# Side-chain swaps in a nanobody against a cell division protein

The target was a cell division protein from Bacilli, or possibly one domain of it.

Target sequence: MMPVIIHITYIKAPIEVCFNLARSVEAHMKTTSQTNERAVDGVITGLFEKGDCVTWEATHFGVKQRLTAKIIEMVRPNFFIDVQVKGAFQSFTHTHEFTEIHYGTMMKDTFVYHAPFGIIGRVADKLFLEKYMQGFIESRSNELKHLAELRMREMKSE

Starting nanobody, numbered sequentially: EVQLVESGGGLVQAGGSLRLSCAASGFTFSSHEMGWYRQAPGKQRVVVASINTDGDPNYPDSVKGRFTISRDNAKNTVYLQMNSLKPEDTAVYYCAKVAETWRDNKNHWGQGTQVTVSS

Predicted complex (target, then binder):
Amino acid sequence: MMPVIIHITYIKAPIEVCFNLARSVEAHMKTTSQTNERAVDGVITGLFEKGDCVTWEATHFGVKQRLTAKIIEMVRPNFFIDVQVKGAFQSFTHTHEFTEIHYGTMMKDTFVYHAPFGIIGRVADKLFLEKYMQGFIESRSNELKHLAELRMREMKSE
Amino acid sequence: EVQLVESGGGLVQAGGSLRLSCAASGFTFSSHEMGWYRQAPGKQRVVVASINTDGDPNYPDSVKGRFTISRDNAKNTVYLQMNSLKPEDTAVYYCAKVAETWRDNKNHWGQGTQVTVSS
Repeated sequence: MMPVIIHITYIKAPIEVCFNLARSVEAHMKTTSQTNERAVDGVITGLFEKGDCVTWEATHFGVKQRLTAKIIEMVRPNFFIDVQVKGAFQSFTHTHEFTEIHYGTMMKDTFVYHAPFGIIGRVADKLFLEKYMQGFIESRSNELKHLAELRMREMKSE
Repeated sequence: EVQLVESGGGLVQAGGSLRLSCAASGFTFSSHEMGWYRQAPGKQRVVVASINTDGDPNYPDSVKGRFTISRDNAKNTVYLQMNSLKPEDTAVYYCAKVAETWRDNKNHWGQGTQVTVSS
């Protein structure tokens, strides 16, 4: 039906650290180096809470694009869900799930979307977009893992 | 205890300027992102500026170019320079220690300082 992208990341950090980094505006900007994503409206700093909106401005294929997302559900420290309220997709839902494991945290990202209308949606190969989104999610997840594990080393030296 | 004390608010004519200050204590100031928020009557508290630990600022479009956030880590103080003020900038302005890590799930707020911009 709709494309579903699932990515699982194992992080050597407590669930609370992973959860807070995943909902951190600053961490998000630091973990999307691929697109140089910036928060330009709404919640532009701090930690997202249920009901918060943020407008992201990022460069994709050399073009600045804006996307507004809203946090529609949050149960700390286990999951939160954000959806597009304005942007290129017809719709998307991103579910972030966190499970405590023996040595840290399992983070599961589930991204479900309808392809965009407009030029990208009309002329783009659905497989190309899916591949691009898979790579984006993987890259962001790996960067967040790195940041979380680095912060644990920094806190240990305190 | 985290303490944040704002000062510098007041009444100013449209087109004027004000500089807000926030004295911080009770935490390692240089290790935390700081922000300025405002709340107009009947509206939600919204962010107008943030500054990370490296000194990089961020602003929403509504104030970009008019407001400048800065920090002085030696004085544990964050500032908001507000220029070209408009009546819609009228609000209570709050300094915030921005929640960033698992040790801190919530922003910490000052008591706020009133800024009133007359036409």

All structures were modeled, and the effects on binding are estimates from those models, untested by experiment.

## CDR3 and the region around target N20

The first design combined T101→S + W102→M + N105→H in CDR3. The backbone of T101 and the side chain of N105 had hydrogen-bonded to target N20, while W102 lay against target M155. The variant was predicted to bind more tightly than the start and became the template, the basis for further swaps. S101 kept the backbone bond and packed against target N20 and L21, M102 additionally reached target V17 and R151, and H105 added a hydrogen bond and packing with target R76. The broader contact probably helped, though no single swap could be credited.

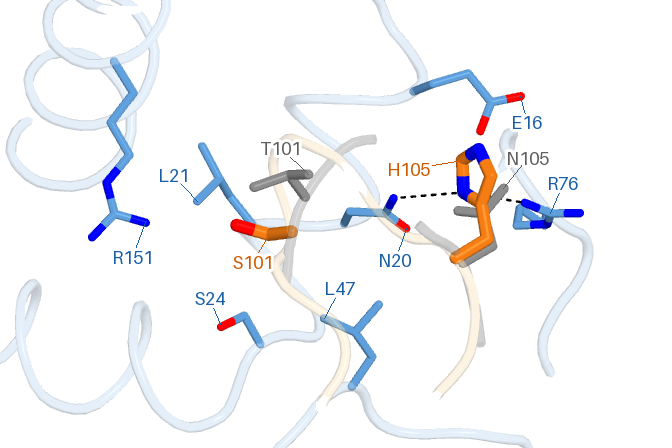
T101→S and N105→H near target N20, L21 and R76, with old side chains gray, new ones orange and target residues blue. These views use one predicted model apiece and draw its polar contacts as dashes; some don't hold up in repeat predictions, and the text doesn't count them.

E33→M + N58→L + M102→Q replaced E33, hydrogen-bonded to target T45; N58, which bonded to the backbone of target A39 and rested on I44; and M102, beside target V17. Set against the template, this was a far weaker predicted binder. No reliable binding pose emerged, possibly because methionine and leucine could not replace the polar bonds.

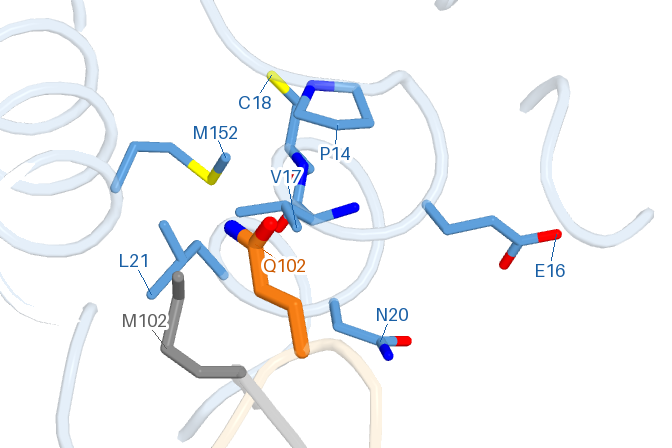
M102→Q, overlaid on the template's pose, near target V17, L21 and M152.

S50→T + V98→A + D104→N + H105→Y altered S50 and V98, both against target T45, along with D104 and H105, both bonded to target N20. The change greatly decreased predicted affinity. The binder could not be placed with confidence, leaving the cause unresolved.

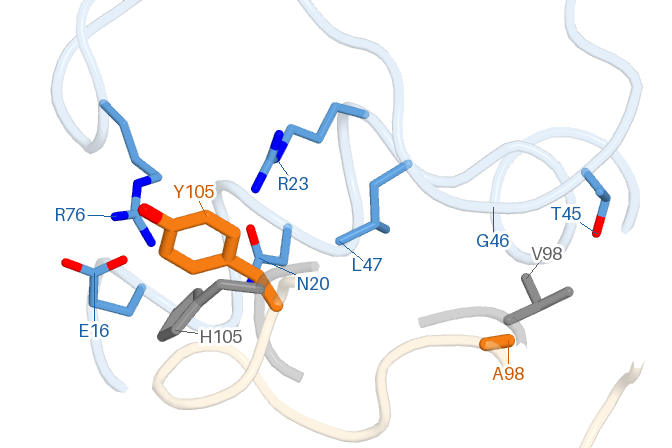
H105→Y and V98→A, overlaid on the template's pose, near target N20, T45 and R76.

H105→N alone removed the ring that engaged target N20 and R76. So edited, the nanobody was expected to bind much less strongly, and its pose was uncertain. Asparagine had bonded to N20 in the starting design, so histidine's ring may have supplied packing that an amide could not.

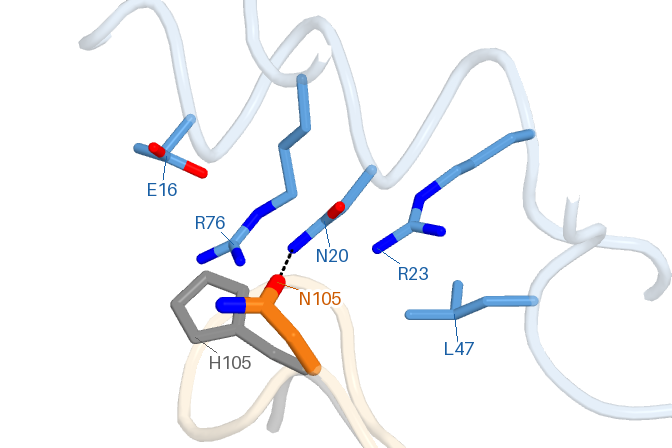
H105→N near target N20, R23 and R76.

M102→W returned tryptophan to the position against target V17, R151 and M155. Computed affinity turned out lower. Tryptophan touched the same residues, but binder P60 lost its packing against target D41. In this template, the rigid ring may have shifted the binder's seating.

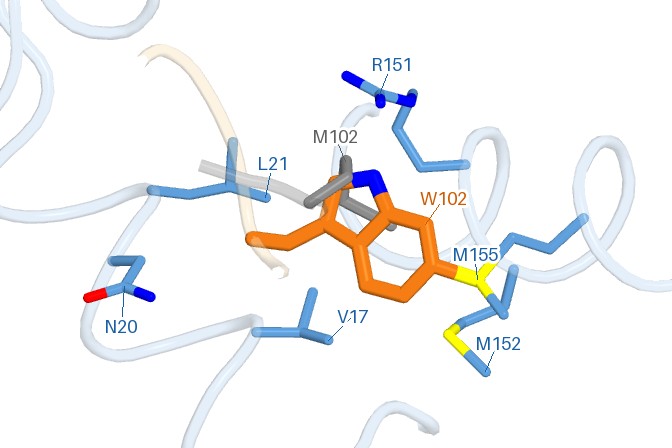
M102→W near target V17, R151 and M155.

## CDR2 and the target's I44–T45 loop

S50→Y + Y59→W + V98→Y enlarged both residues lying against target T45, as well as Y59, which only grazed target V40 and I44. The nanobody carrying these swaps fell far below the template in predicted binding. It had no dependable pose, perhaps because the rings crowded the target loop.

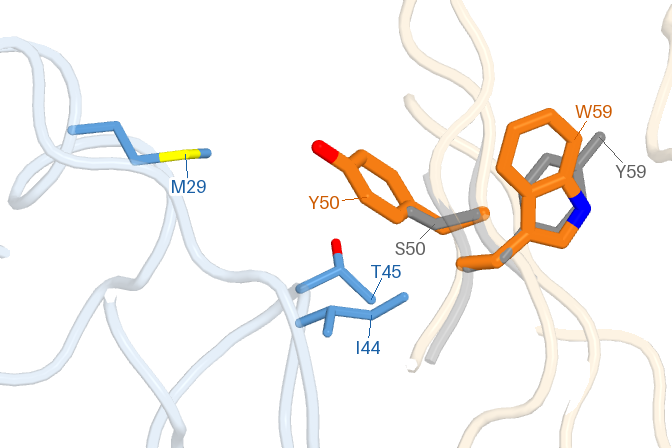
S50→Y and Y59→W, overlaid on the template's pose, near target M29, I44 and T45.

N58→L + Y59→L + V98→Q changed the binder's contacts with target A39, V40, I44 and T45. This variant was predicted to bind far less tightly than the template, with no clear placement. Losing an amide beside the A39 backbone while adding one at a packing site may have mismatched both surfaces.

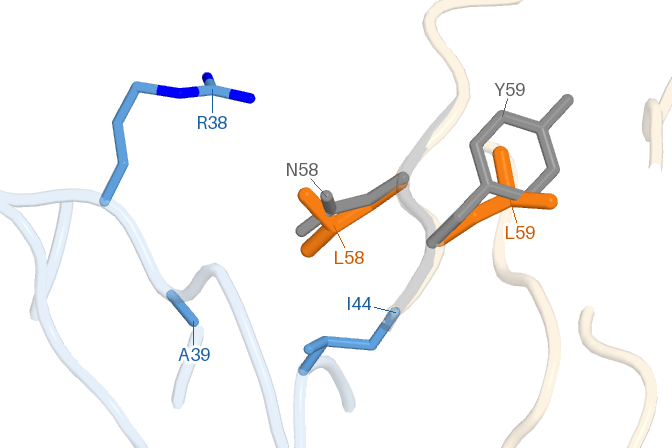
N58→L and Y59→L, overlaid on the template's pose, near target R38, A39 and I44.

## Positions 101–105 and the target's helices

N58→W + S101→Q + H105→W put larger side chains at the contacts with target A39 and I44, N20 and L21, and N20 and R76, respectively. Compared with the template, it was a much weaker binder in the model. Excess bulk was plausible, but no trustworthy pose supported that reading.

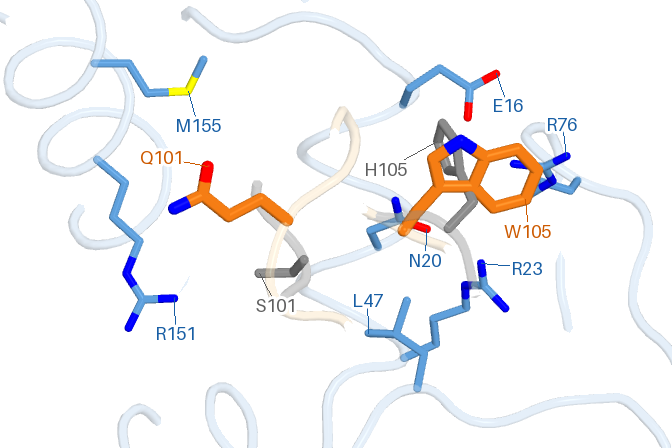
H105→W and S101→Q, overlaid on the template's pose, near target N20, R76 and R151.

H105→V exchanged the ring bonded to target N20 and R76 for a short, branched hydrocarbon. The swap sharply reduced predicted affinity and left the pose unsettled. Together with the asparagine result, this suggested that the site favored both hydrogen bonding and a flat packing surface.

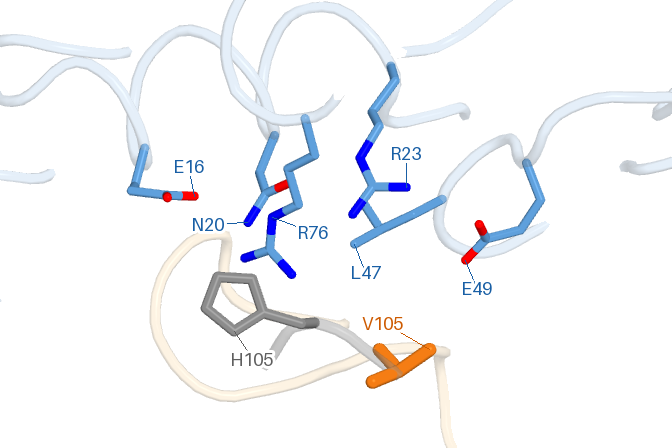
H105→V near target N20, L47 and R76.

D104→E lengthened a residue whose backbone bonded to target N20. With this swap, the nanobody was expected to bind far more weakly, and no firm pose was found. The contacts did not explain this, although the shorter aspartate may have supported the shape of CDR3.

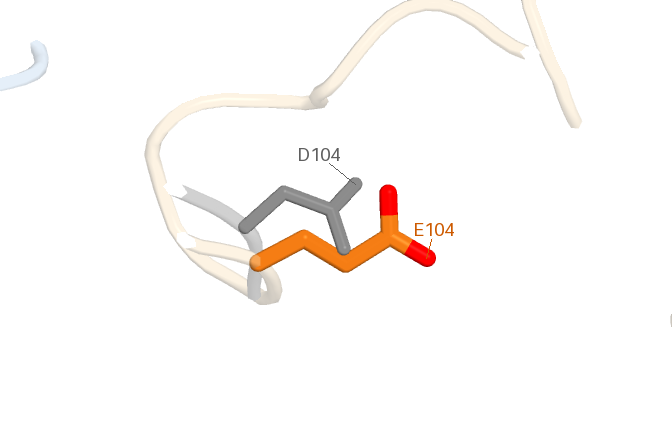
D104→E, overlaid on the template's pose, with no target residue close enough to draw.

S50→R + N58→G + D104→N + H105→L changed CDR2 contacts with target T45, A39 and I44, and CDR3 contacts with target N20 and R76. Predicted affinity came out far lower, without a reliable complex. Losing H105 might have sufficed, so little could be inferred about the other swaps.

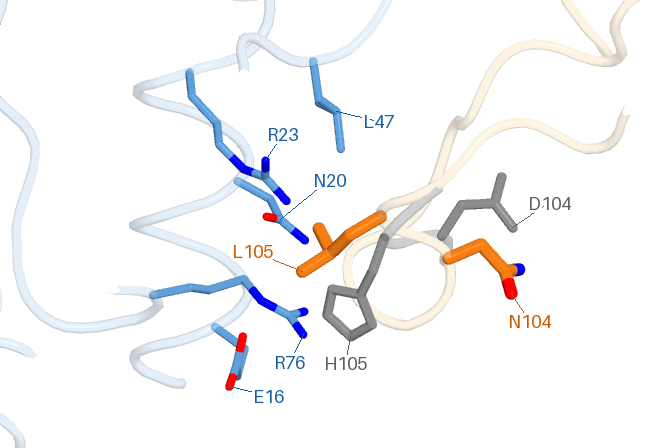
H105→L and D104→N, overlaid on the template's pose, near target N20, R23 and R76.

S101→Y + R103→Y + H105→A + N107→S replaced S101 and H105, both bonded to target N20; R103, salt-bridged to target E158; and N107, which had no steady partner. This binder greatly underperformed the template in predicted binding. Its placement was uncertain, with the loss of the histidine and the salt bridge as possible causes.

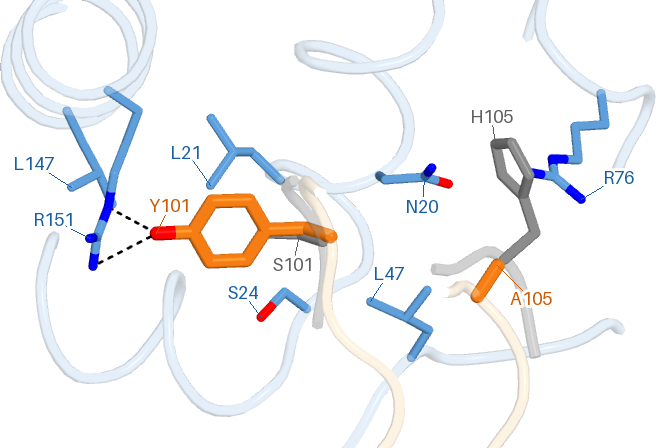
S101→Y and H105→A near target N20, L21, R76 and R151.

E33→R + V98→L + S101→G altered E33 and V98, both in contact with target T45, and removed the serine side chain beside target N20 and L21. Together, the swaps were predicted to weaken binding greatly. Without a credible pose, crowding near T45 could not be distinguished from a loosened CDR3.

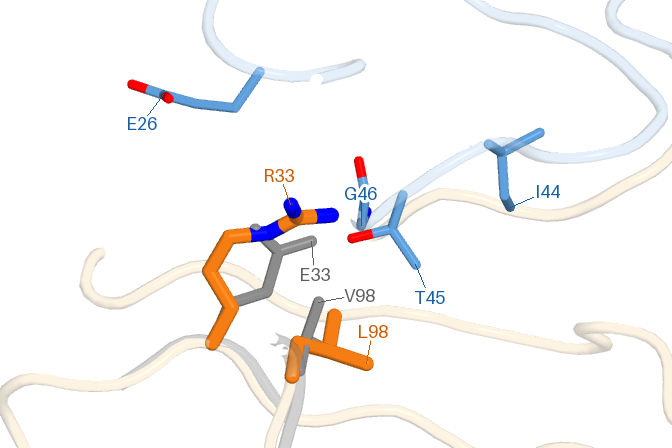
E33→R and V98→L, overlaid on the template's pose, near target E26, I44 and T45.

S101→Y alone replaced the serine that packed against target N20 and L21 and bonded to N20 through its backbone. The variant was a stronger predicted binder and became the template. Y101 gave up the backbone bond but lay across target N20, L21, S24 and A27 and hydrogen-bonded to target R151. Its ring probably covered surface that serine could not reach, a benefit that had not been apparent in the earlier combination.

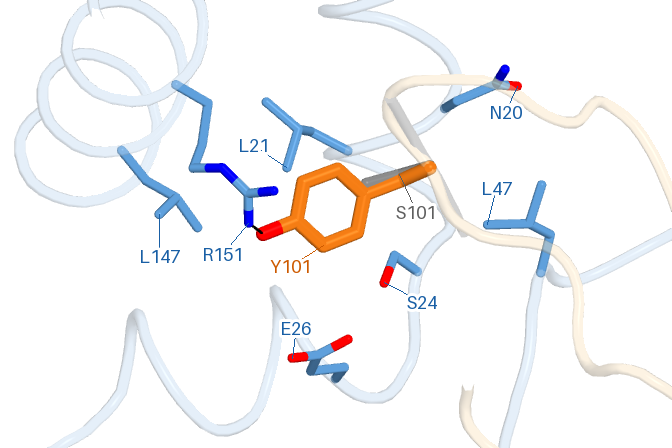
S101→Y near target N20, L21, S24 and R151.

## Across the CDRs, from target I44 to R151

S50→Q + N58→Q + A99→Y + M102→T changed residues resting, respectively, on target T45, I44, L47 and the patch around R151. The swaps greatly lowered computed affinity. No convincing pose remained; one possibility was that tyrosine did not fit where alanine had met L47.

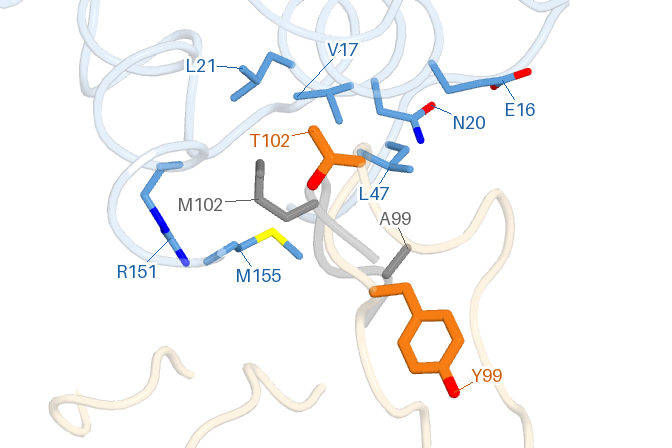
A99→Y and M102→T, overlaid on the template's pose, near target V17, L47 and R151.

E33→T + N58→Q + V98→I + H105→A altered contacts with target T45, A39 and I44 and removed the histidine, which now touched target E16, N20, R23 and R76. Edited this way, the nanobody was expected to bind much less strongly. Q58 bonded to the backbone of target I44 and I98 still met T45, but T33 and A105 only brushed the target, and D104 lost its backbone bond to target N20. The weakened hold around N20 was a likely contributor.

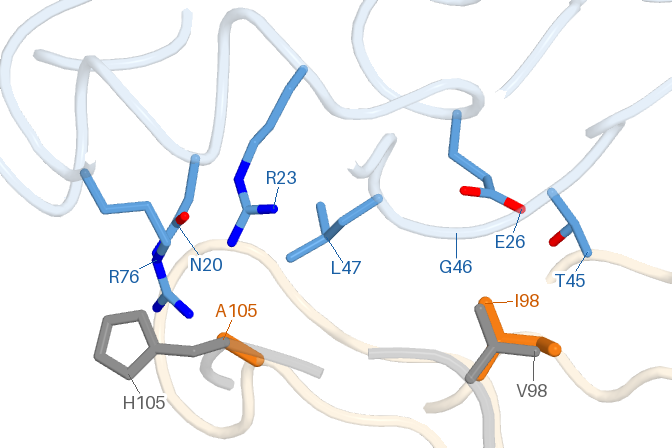
H105→A and V98→I near target N20, T45 and R76.

M102→Y placed a phenol where methionine had packed against target V17, R151 and M155. Predicted affinity was about unchanged, and the template kept methionine. Y102 packed against R151 and M155 but not V17, and it gained a hydrogen bond to R151 as binder Y101 lost its own, apparently an even trade.

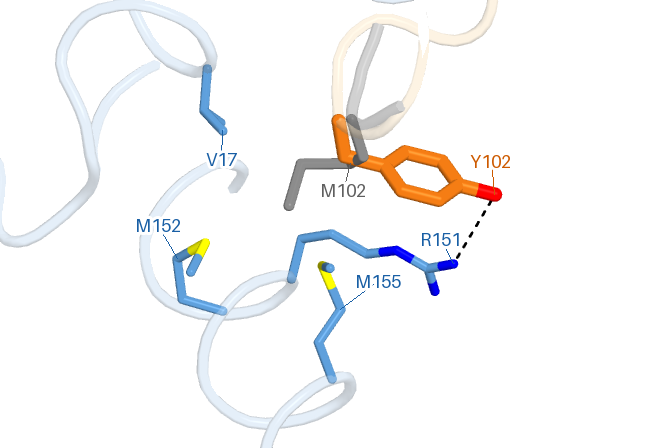
M102→Y near target V17, R151 and M155.

E33→T + N58→G + E100→D + M102→W spanned all three CDRs. E33 had bonded to target T45 while lying near the like-charged target E26, N58 had engaged target A39 and I44, E100 had no steady contact, and M102 had met target V17, R151 and M155. The binder carrying these swaps outperformed the template in predicted binding and replaced it.

T33, G58 and D100 made only glancing contacts, and W102 packed against target R151. H105 traded packing on target E16 for N20. The bonds from Y101 to target R151 and from D104 to target N20 were lost, and binder K64 and R103 approached the like charges of target R66 and R151. These contacts did not readily explain the gain. Relief of repulsion at E26 may have helped, though E33→T had also appeared in a much weaker predicted binder that lacked H105.

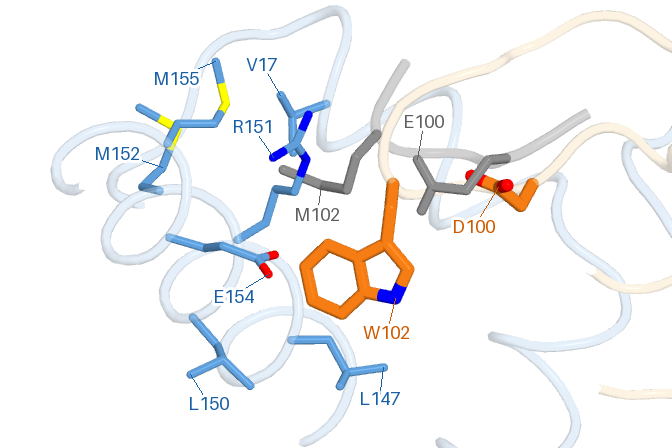
M102→W and E100→D near target V17, R151, E154 and M155.

## The interface as a whole

That design was the best overall, with a confidently modeled interface and far stronger predicted binding than the start. It carried E33→T + N58→G + E100→D + T101→Y + N105→H, with position 102 back at tryptophan.

Final sequence: EVQLVESGGGLVQAGGSLRLSCAASGFTFSSHTMGWYRQAPGKQRVVVASINTDGDPGYPDSVKGRFTISRDNAKNTVYLQMNSLKPEDTAVYYCAKVADYWRDHKNHWGQGTQVTVSS

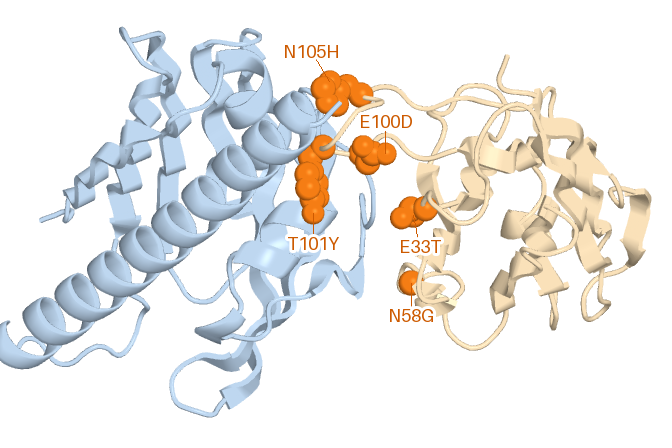
The final complex, with the target pale blue, the binder pale orange and side chains that differ from the start as orange spheres.

The predictions favored an interface led by CDR3. The clearest preferences were histidine at 105, offering a hydrogen bond and a ring to target N20; tyrosine at 101, spread over target L21, S24, E26 and A27; and aspartate over glutamate at 104. Position 102 accepted a large side chain against target R151, although the choice seemed to depend on context: tryptophan lowered predicted affinity as a lone swap, yet appeared in the best design.

Binder V47, S50, V98 and A99 supplied compact packing along target I44, T45 and L47, while binder D61 and R103 formed salt bridges to target R66 and E158. Their importance was not tested singly. Hydrogen bonds from positions 33 and 58 appeared dispensable in the best combination. The predictions argued against replacing H105 or lengthening D104 and, more tentatively because the evidence came from combined swaps, against adding bulk at 50, 98 or 99.